Interviewer: What surface does this binder cover?

Designer: It covers a patch of helices, strands and loops on an SMI1/KNR4 family (SUKH-1) protein from Tenacibaculum, where acidic, aromatic and aliphatic side chains mix with glycines. The 73-residue minibinder meets it with two helices. All structures here are computed rather than measured, as is every verdict on whether binding rises, falls or holds.

Interviewer: The target sequence is: MKITDSIEKISPDKFGQFVKVYDLNLPNSYTEFILQNNGGYPDKSNFYSKKVGLDFDFDFFYSIDLEYKGNDVLDALDDLVTVNEIIDDYQIEEKELSEFLYPFGQNSGGATYCISTKDEDYGTVYLHYWDGSSLQYVCGSFEEFIEGLK

The starting binder is: SKRTMIITIIIIATILMKIIVKIMEYIKYQLKNNPELSDEEKSELREISHKLKKIYIELFRLKEKNIQLLKKL

Here is the predicted structure of the unmutated complex.
Amino acid sequence: MKITDSIEKISPDKFGQFVKVYDLNLPNSYTEFILQNNGGYPDKSNFYSKKVGLDFDFDFFYSIDLEYKGNDVLDALDDLVTVNEIIDDYQIEEKELSEFLYPFGQNSGGATYCISTKDEDYGTVYLHYWDGSSLQYVCGSFEEFIEGLK
Amino acid sequence: SKRTMIITIIIIATILMKIIVKIMEYIKYQLKNNPELSDEEKSELREISHKLKKIYIELFRLKEKNIQLLKKL
């Protein structure tokens, strides 16, 4: 898989500081990936989920950048907080969005691929829709997702 | 009426949210398939797509606010 338009690699020390500041417990497969590829646009854009029986389109990976540059992990984390606040403020009867989601990328329509950091389903990949309507299961791990991109 | 205005806002917000998703999908199609786009034009389209996502979230907020107001009538 070839990735274009990655930004400067994040050092292991800076990544360690990032995960400590945000109290993150991320899968090793993601850590290995982000240290080698800090965001960018892959030449593969489709994942077929055997468990769901559906194709999922993929657009690009979010970067980790201490300076705000738009489509990055920190910006998406802020957006997840905002959607959770809307749901809470208006007491929407749908499932509450978990603050245990780590956003790593998005599809072409702007929905966000997340890794669960919750103990019950740790490492599971979901597609999060920004209107709070659903959290779609994709596959069991980031490793499975990356190995399956075609 | 107040009720009619609230319902109208909900409908308009819902329609705009759907349109935004279609525009973002069109932008991706152009980024992938249009060889005439310069690097600068690609960067501008990516920025526009990012801003559209932010607008989508604000429309979600407006829609849910008005749904709650309707329930109080």
């Amino acid at each position: 898989m070839k990735i274009t338009d990655s930004i400067e690699k994040i050092s292991p020390d800076k990544f360690g500081q990032f995960v400590k500041v945000y109290d993150l417990n991320l899968p090793n497969s993601y850590t290995e990936f982000i240290l080698q590829n800090n965001g960018g646009y892959p030449d593969k854009s489709n994942f077929y989920s055997k468990k769901v029986g559906l194709d999922f389109d993929f657009d690009f990976f979010y970067s980790i950048d201490l300076e705000y540059k738009g489509n990055d992990v920190l910006d998406a984390l802020d957006d997840l907080v905002t959607v959770n606040e809307i749901i809470d403020d208006y007491q929407i009867e749908e499932k509450e969005l978990s603050e245990f989601l780590y956003p790593f990328g998005q599809n072409s329509g702007g929905a966000t691929y997340c890794i669960s950091t919750k103990d019950e389903d740790y490492g599971t990949v979901y597609l999060h829709y920004w209107d709070g309507s659903s959290l779609q299961y994709v596959c069991g791990s980031f490793e499975e997702f990356i190995e399956g991109l075609k | 009426s107040k009720r009619t205005m609230i319902i109208t806002i909900i409908i308009i917000a819902t329609i705009l949210m759907k349109i935004i998703v279609k525009i973002m999908e069109y932008i991706k199609y152009q980024l992938k398939n249009n060889p005439e786009l310069s690097d600068e034009e690609k960067s501008e389209l990516r920025e526009i797509s990012h801003k559209l996502k932010k607008i989508y979230i604000e429309l979600f907020r407006l829609k849910e606010k008005n749904i709650q107001l309707l329930k109080k009538l």

Each design is compared with the parent sequence, meaning the best binder so far. What does K to Y at position 54 do?

Designer: Binder K54, in the second helix, forms salt bridges with target D75 and D79. The design comes out far behind in the prediction, with no reliable placement on the target. Tyrosine has no positive charge, so it probably leaves these acids without a partner.

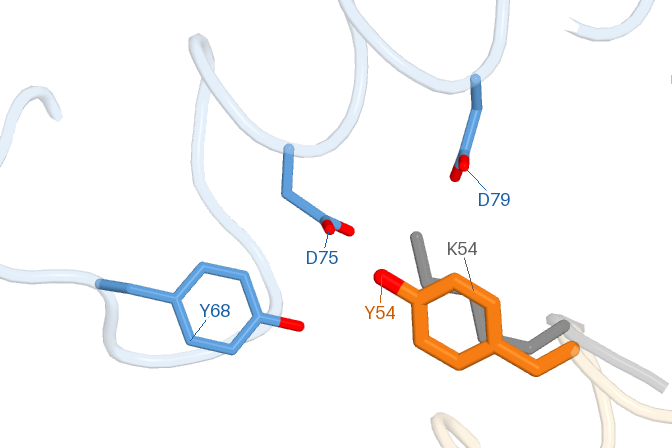
K to Y at position 54, overlaid on the parent's pose, with the old side chain gray, the new one orange and target Y68, D75 and D79 blue. In every panel, a dashed line is a polar contact in that particular model; the text follows the consensus of the predictions, so the two can differ.

Interviewer: And next door, K to N at position 53?

Designer: Binder K53 pairs with target D79 and lies against target W130. The prediction puts this design far behind, and its docking is uncertain. Lysine offers a charged tip for the acid and a hydrocarbon stem for the ring, and short, neutral asparagine likely replaces neither.

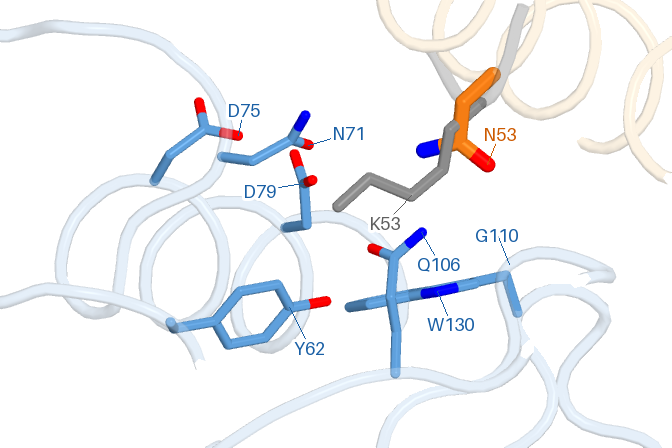
K to N at position 53, overlaid on the parent's pose, with target residues including D79 and W130.

Interviewer: What about R to A at position 46?

Designer: Binder R46 makes a salt bridge to target D5, and both hydrogen bonds to and rests on target Y41. Alanine comes out far behind, without a trustworthy model of the complex. A methyl group presumably cannot hold these loop residues. The starting binder remains the parent sequence.

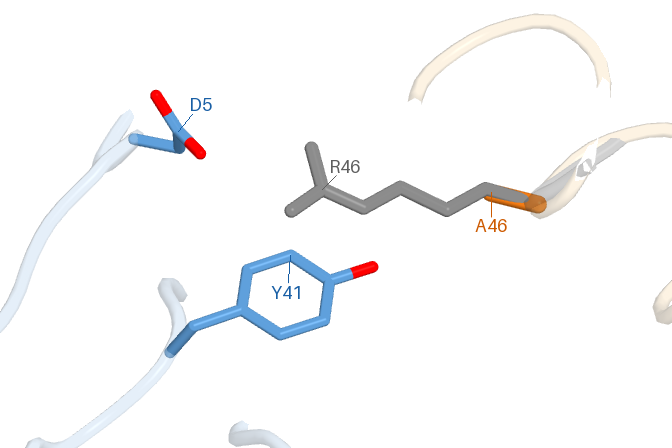
R to A at position 46, overlaid on the parent's pose, with target D5 and Y41.

Interviewer: How does Q to Y at position 68 fare?

Designer: Binder Q68, toward the end of the second helix, touches target Y90. This design comes out far ahead in the prediction and becomes the parent sequence. The new tyrosine has the same partner, so the likely gain is in the quality of the contact, with a broad ring meeting another ring in place of a flexible amide.

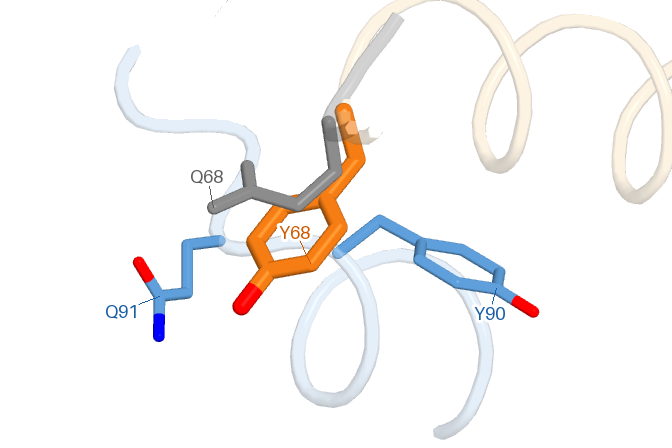
Q to Y at position 68, with target Y90 and Q91.

Interviewer: What happens with E to D at position 25?

Designer: In the parent sequence, E25 of the first helix rests against target S108. The design falls far behind in the prediction. Aspartate keeps no consistent contact with the target, and binder M24 loses its packing against target G109. The charge is unchanged, so the cause may be aspartate's shorter reach or its poorer fit in a helix.

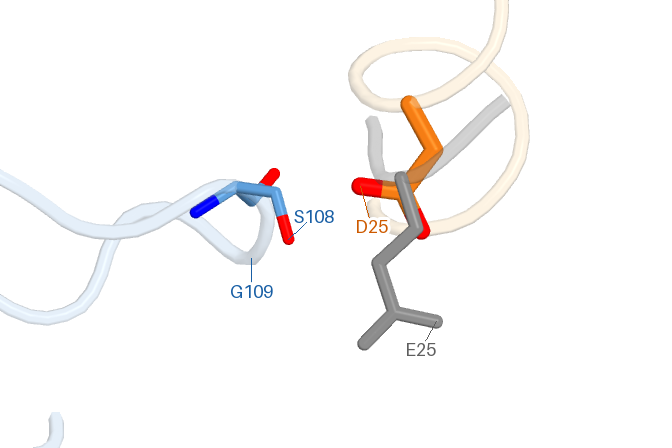
E to D at position 25, with target S108 and G109.

Interviewer: And I to T at position 57?

Designer: Binder I57 sits against target D79 and W130. Threonine lands far behind, and no dependable bound arrangement emerges. Being smaller and more polar, it probably fails to supply the hydrophobic surface that suits the tryptophan.

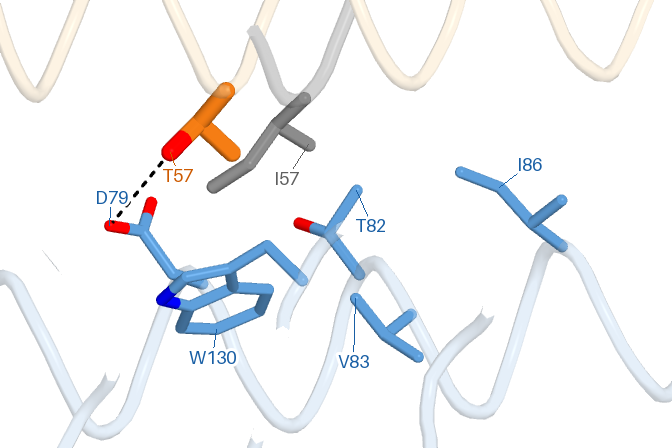
I to T at position 57, with target D79, T82, V83, I86 and W130.

Interviewer: What does K to N at position 54 give?

Designer: This replaces the lysine that bridges target D75 and D79. It comes out far behind in the prediction, leaving the binder's placement unresolved. A large aromatic and a small amide fare alike here, which points to the missing positive charge as the shared cause.

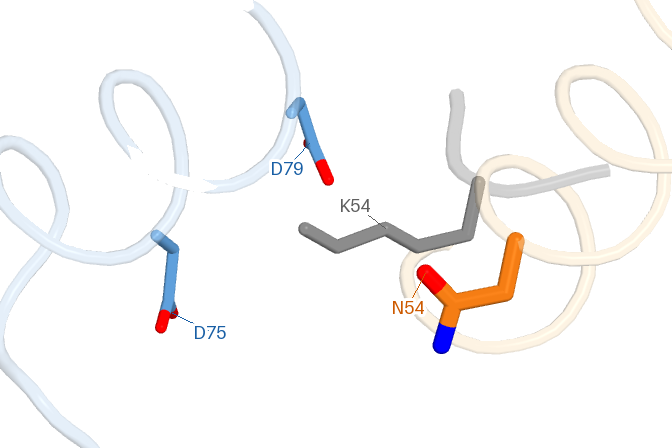
K to N at position 54, with target D75 and D79.

Interviewer: How about E to Y at position 64?

Designer: Binder E64 lies against target I86, Y90 and I92. The design comes out behind. Tyrosine keeps target Y90 and I92 but trades I86 for K95. Elsewhere, binder M17 and Y56 gain contacts with target D131 and binder K53 hydrogen bonds to target Y62, while binder K54 loses its packing on target D79. These mixed changes offer no clear explanation.

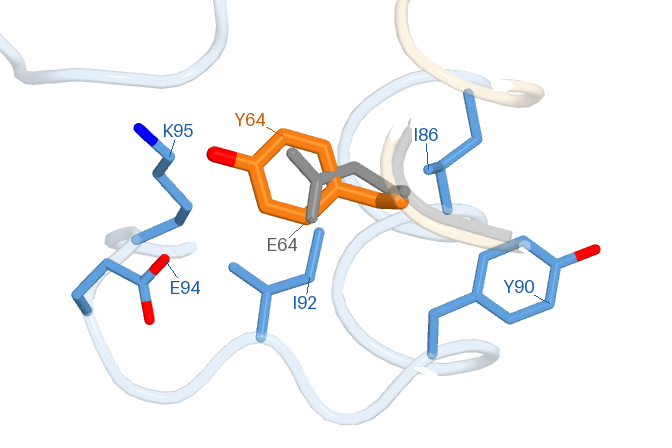
E to Y at position 64, with target I86, Y90, I92, E94 and K95.

Interviewer: What follows from Y to F at position 68?

Designer: Binder Y68 leans on target Y90, and this substitution removes only its hydroxyl. The two designs are about level in the prediction, so tyrosine stays. Phenylalanine still meets target Y90 and also touches Q91 beside it, suggesting that the ring is the useful part.

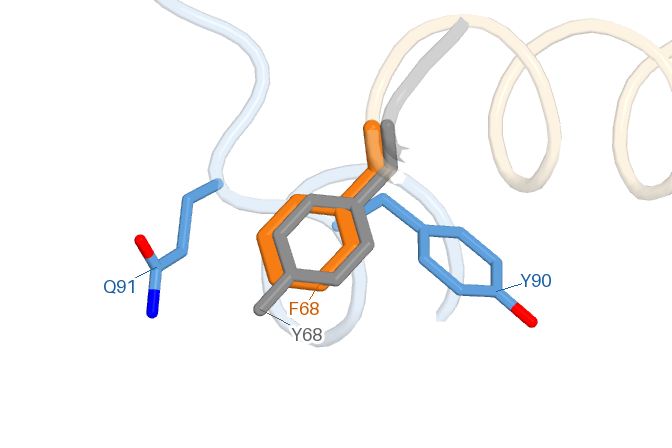
Y to F at position 68, with target Y90 and Q91.

Interviewer: And K to A at position 28?

Designer: Binder K28, in the first helix, hydrogen bonds to the backbone of target F58 and touches target D59 and S108. Alanine comes out ahead in the prediction and is carried forward. It retains only the S108 contact, so the contacts alone do not explain the gain. Alanine may steady the helix, or spare the cost of pinning down a long, flexible side chain.

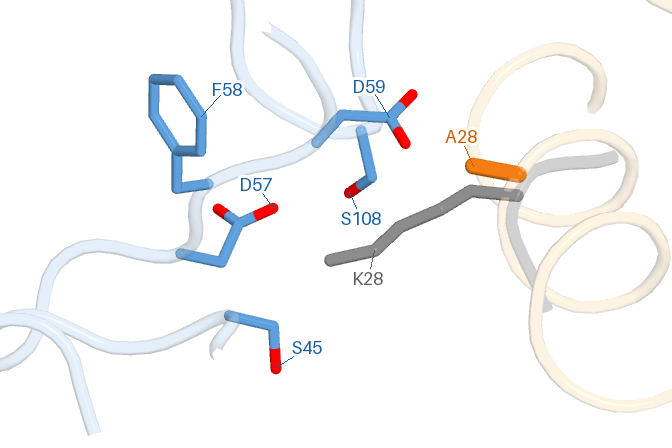
K to A at position 28, with target residues including F58, D59 and S108.

Interviewer: Where does F to N at position 60 land?

Designer: Binder F60 contacts target I86 and D131. The result is roughly a tie, and the parent sequence stands. Asparagine hydrogen bonds to the backbone of target W130, binder H50 bonds to the backbone of target G70, and binder K63 gains a salt bridge to target D131. However, binder E64 leaves target Y90 and sits near the like charge of D131. The gains and losses may cancel.

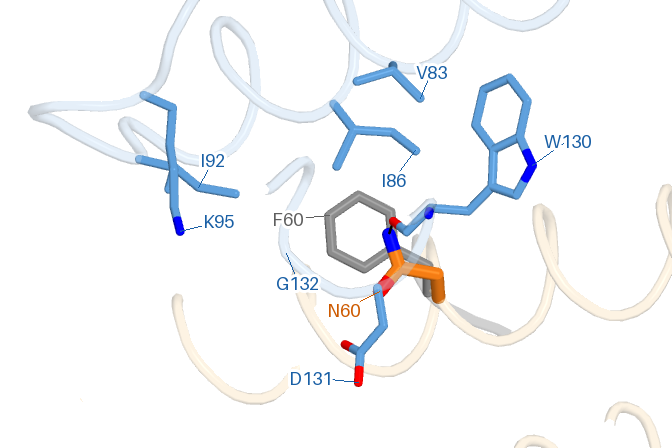
F to N at position 60, with target residues including I86, W130 and D131.

Interviewer: And F to W at position 60?

Designer: The starting point is again phenylalanine against target I86 and D131. Tryptophan comes out about even and is not kept. It holds both contacts and spreads onto target V83, I92 and G132. The position seems tolerant of quite different side chains, and touching more of the target does not by itself improve predicted binding.

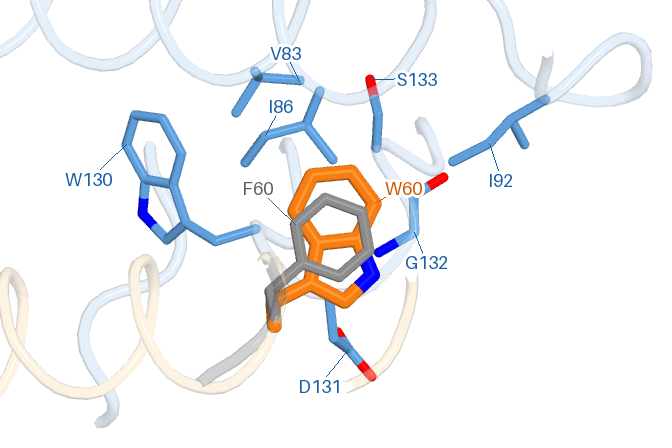
F to W at position 60, with target residues including V83, I86, I92, D131 and G132.

Interviewer: What about Y to K at position 56?

Designer: Binder Y56 rests on target W130 and D131. The prediction is essentially unchanged, so the parent sequence keeps tyrosine. Lysine still lies against W130 and hydrogen bonds to the backbone of target G109, while binder K53 gains a hydrogen bond to target Y62. An aromatic ring appears dispensable here.

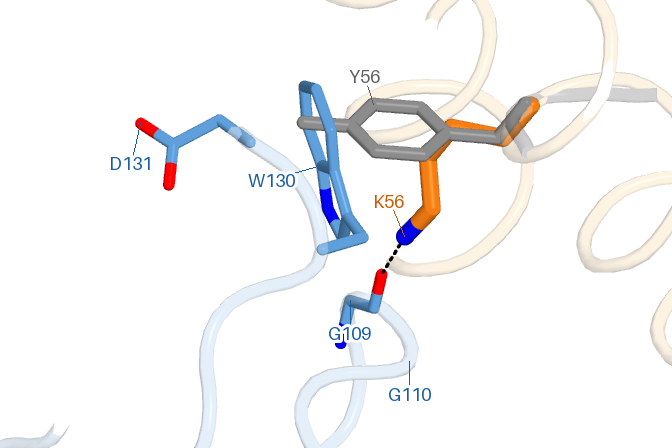
Y to K at position 56, with target G109, G110, W130 and D131.

Interviewer: How does Y to G at position 56 compare?

Designer: This removes the whole side chain that meets target W130 and D131. The design comes out ahead in the prediction and becomes the parent sequence. Glycine only grazes W130, but binder M17 and V21, from the first helix, now reach that ring. Binder K53 gains a hydrogen bond to the backbone of target G110, though binder H50 loses its packing on target N71. Clearing space probably lets the first helix settle against the tryptophan in a way that neither tyrosine nor lysine allows.

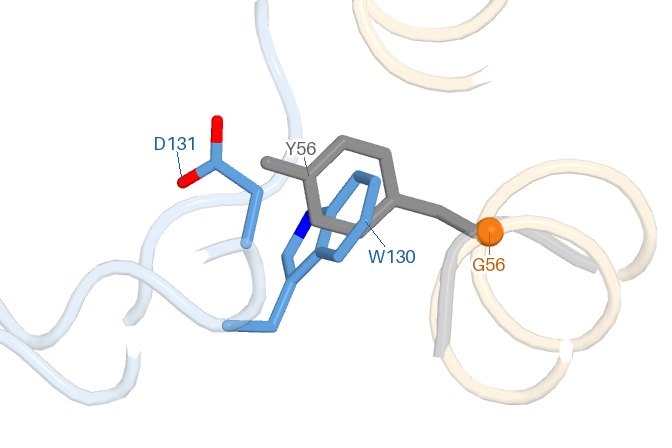
Y to G at position 56, with target W130 and D131.

Interviewer: On this parent sequence, what does E to Y at position 64 do?

Designer: Binder E64 still touches target I86, Y90 and I92. This time the design comes out about level, and glutamate stays. Tyrosine keeps Y90 and I92 and gives up I86. The same substitution trails on the earlier parent, so its effect seems to depend on context, though the roles of binder positions 28 and 56 cannot be separated.

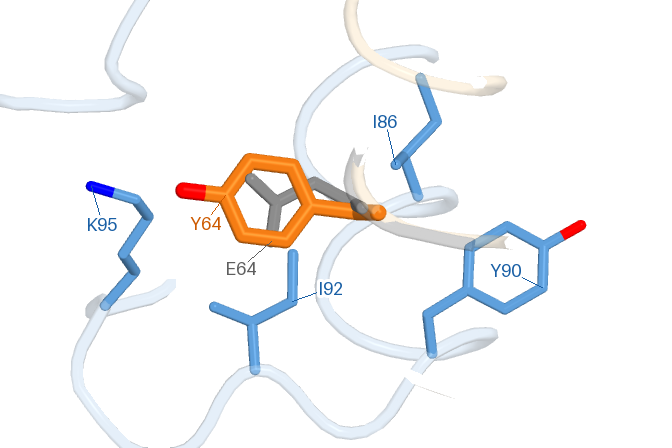
E to Y at position 64, with target I86, Y90, I92 and K95.

Interviewer: What happens with R to D at position 46?

Designer: Binder R46 still engages target D5 and Y41. Aspartate ends up far behind in the prediction, with no convincing docked structure. It probably lacks the reach for Y41, and it brings a negative charge toward D5 where there was a positive one.

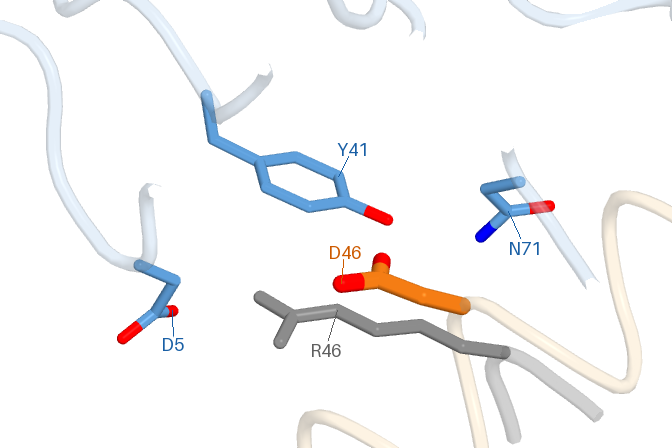
R to D at position 46, overlaid on the parent's pose, with target D5, Y41 and N71.

Interviewer: And R to Y at position 46?

Designer: The arginine has its salt bridge to target D5, plus a hydrogen bond and packing with target Y41. This design comes out behind, so arginine stays. Tyrosine preserves both interactions with Y41 but loses the salt bridge, and binder K53 stops packing against target G110. Holding Y41 may be why the setback is smaller than with alanine or aspartate.

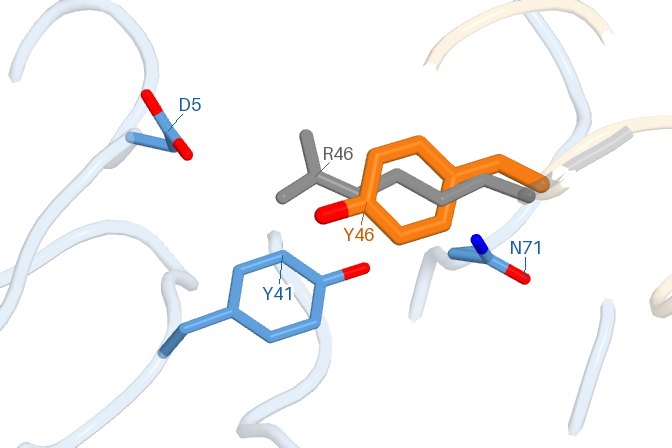
R to Y at position 46, with target D5, Y41 and N71.

Interviewer: Which design is best overall?

Designer: It combines Q to Y at position 68, K to A at position 28 and Y to G at position 56. It comes out far ahead of the starting binder in the prediction, with a confidently modelled interface. Its sequence is: SKRTMIITIIIIATILMKIIVKIMEYIAYQLKNNPELSDEEKSELREISHKLKKIGIELFRLKEKNIYLLKKL

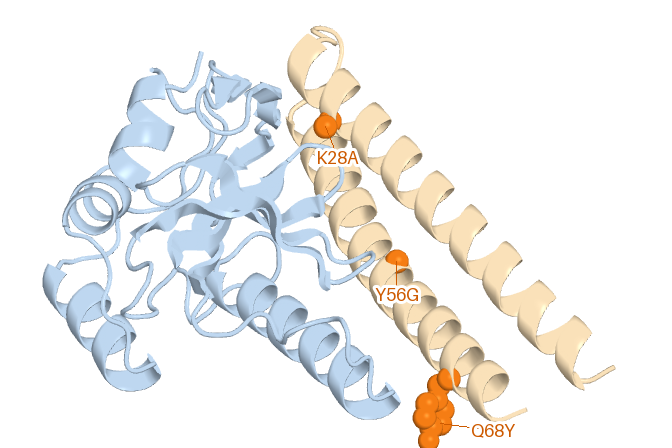
The final complex, with the target pale blue, the binder pale orange and the side chains that differ from the start as orange spheres.

Interviewer: What does this target want from a binder?

Designer: The predictions favor long, positive side chains on the second helix facing the target's acids: binder R46 for target D5 and Y41, binder K53 for target D79 and W130, and binder K54 for target D75 and D79. They also favor hydrophobic I57 against target W130, an aromatic ring at binder position 68 against target Y90, and glutamate over aspartate at position 25 beside target S108.

Small residues are preferred at binder positions 28 and 56, the latter apparently making room for the first helix around target W130. Position 60 tolerates variety, and tyrosine at position 64 brings no predicted benefit. The substitutions to avoid, by these predictions, are those that remove or reverse the positive charges at 46, 53 and 54, shorten the side chain at 25, or put a small polar residue at 57.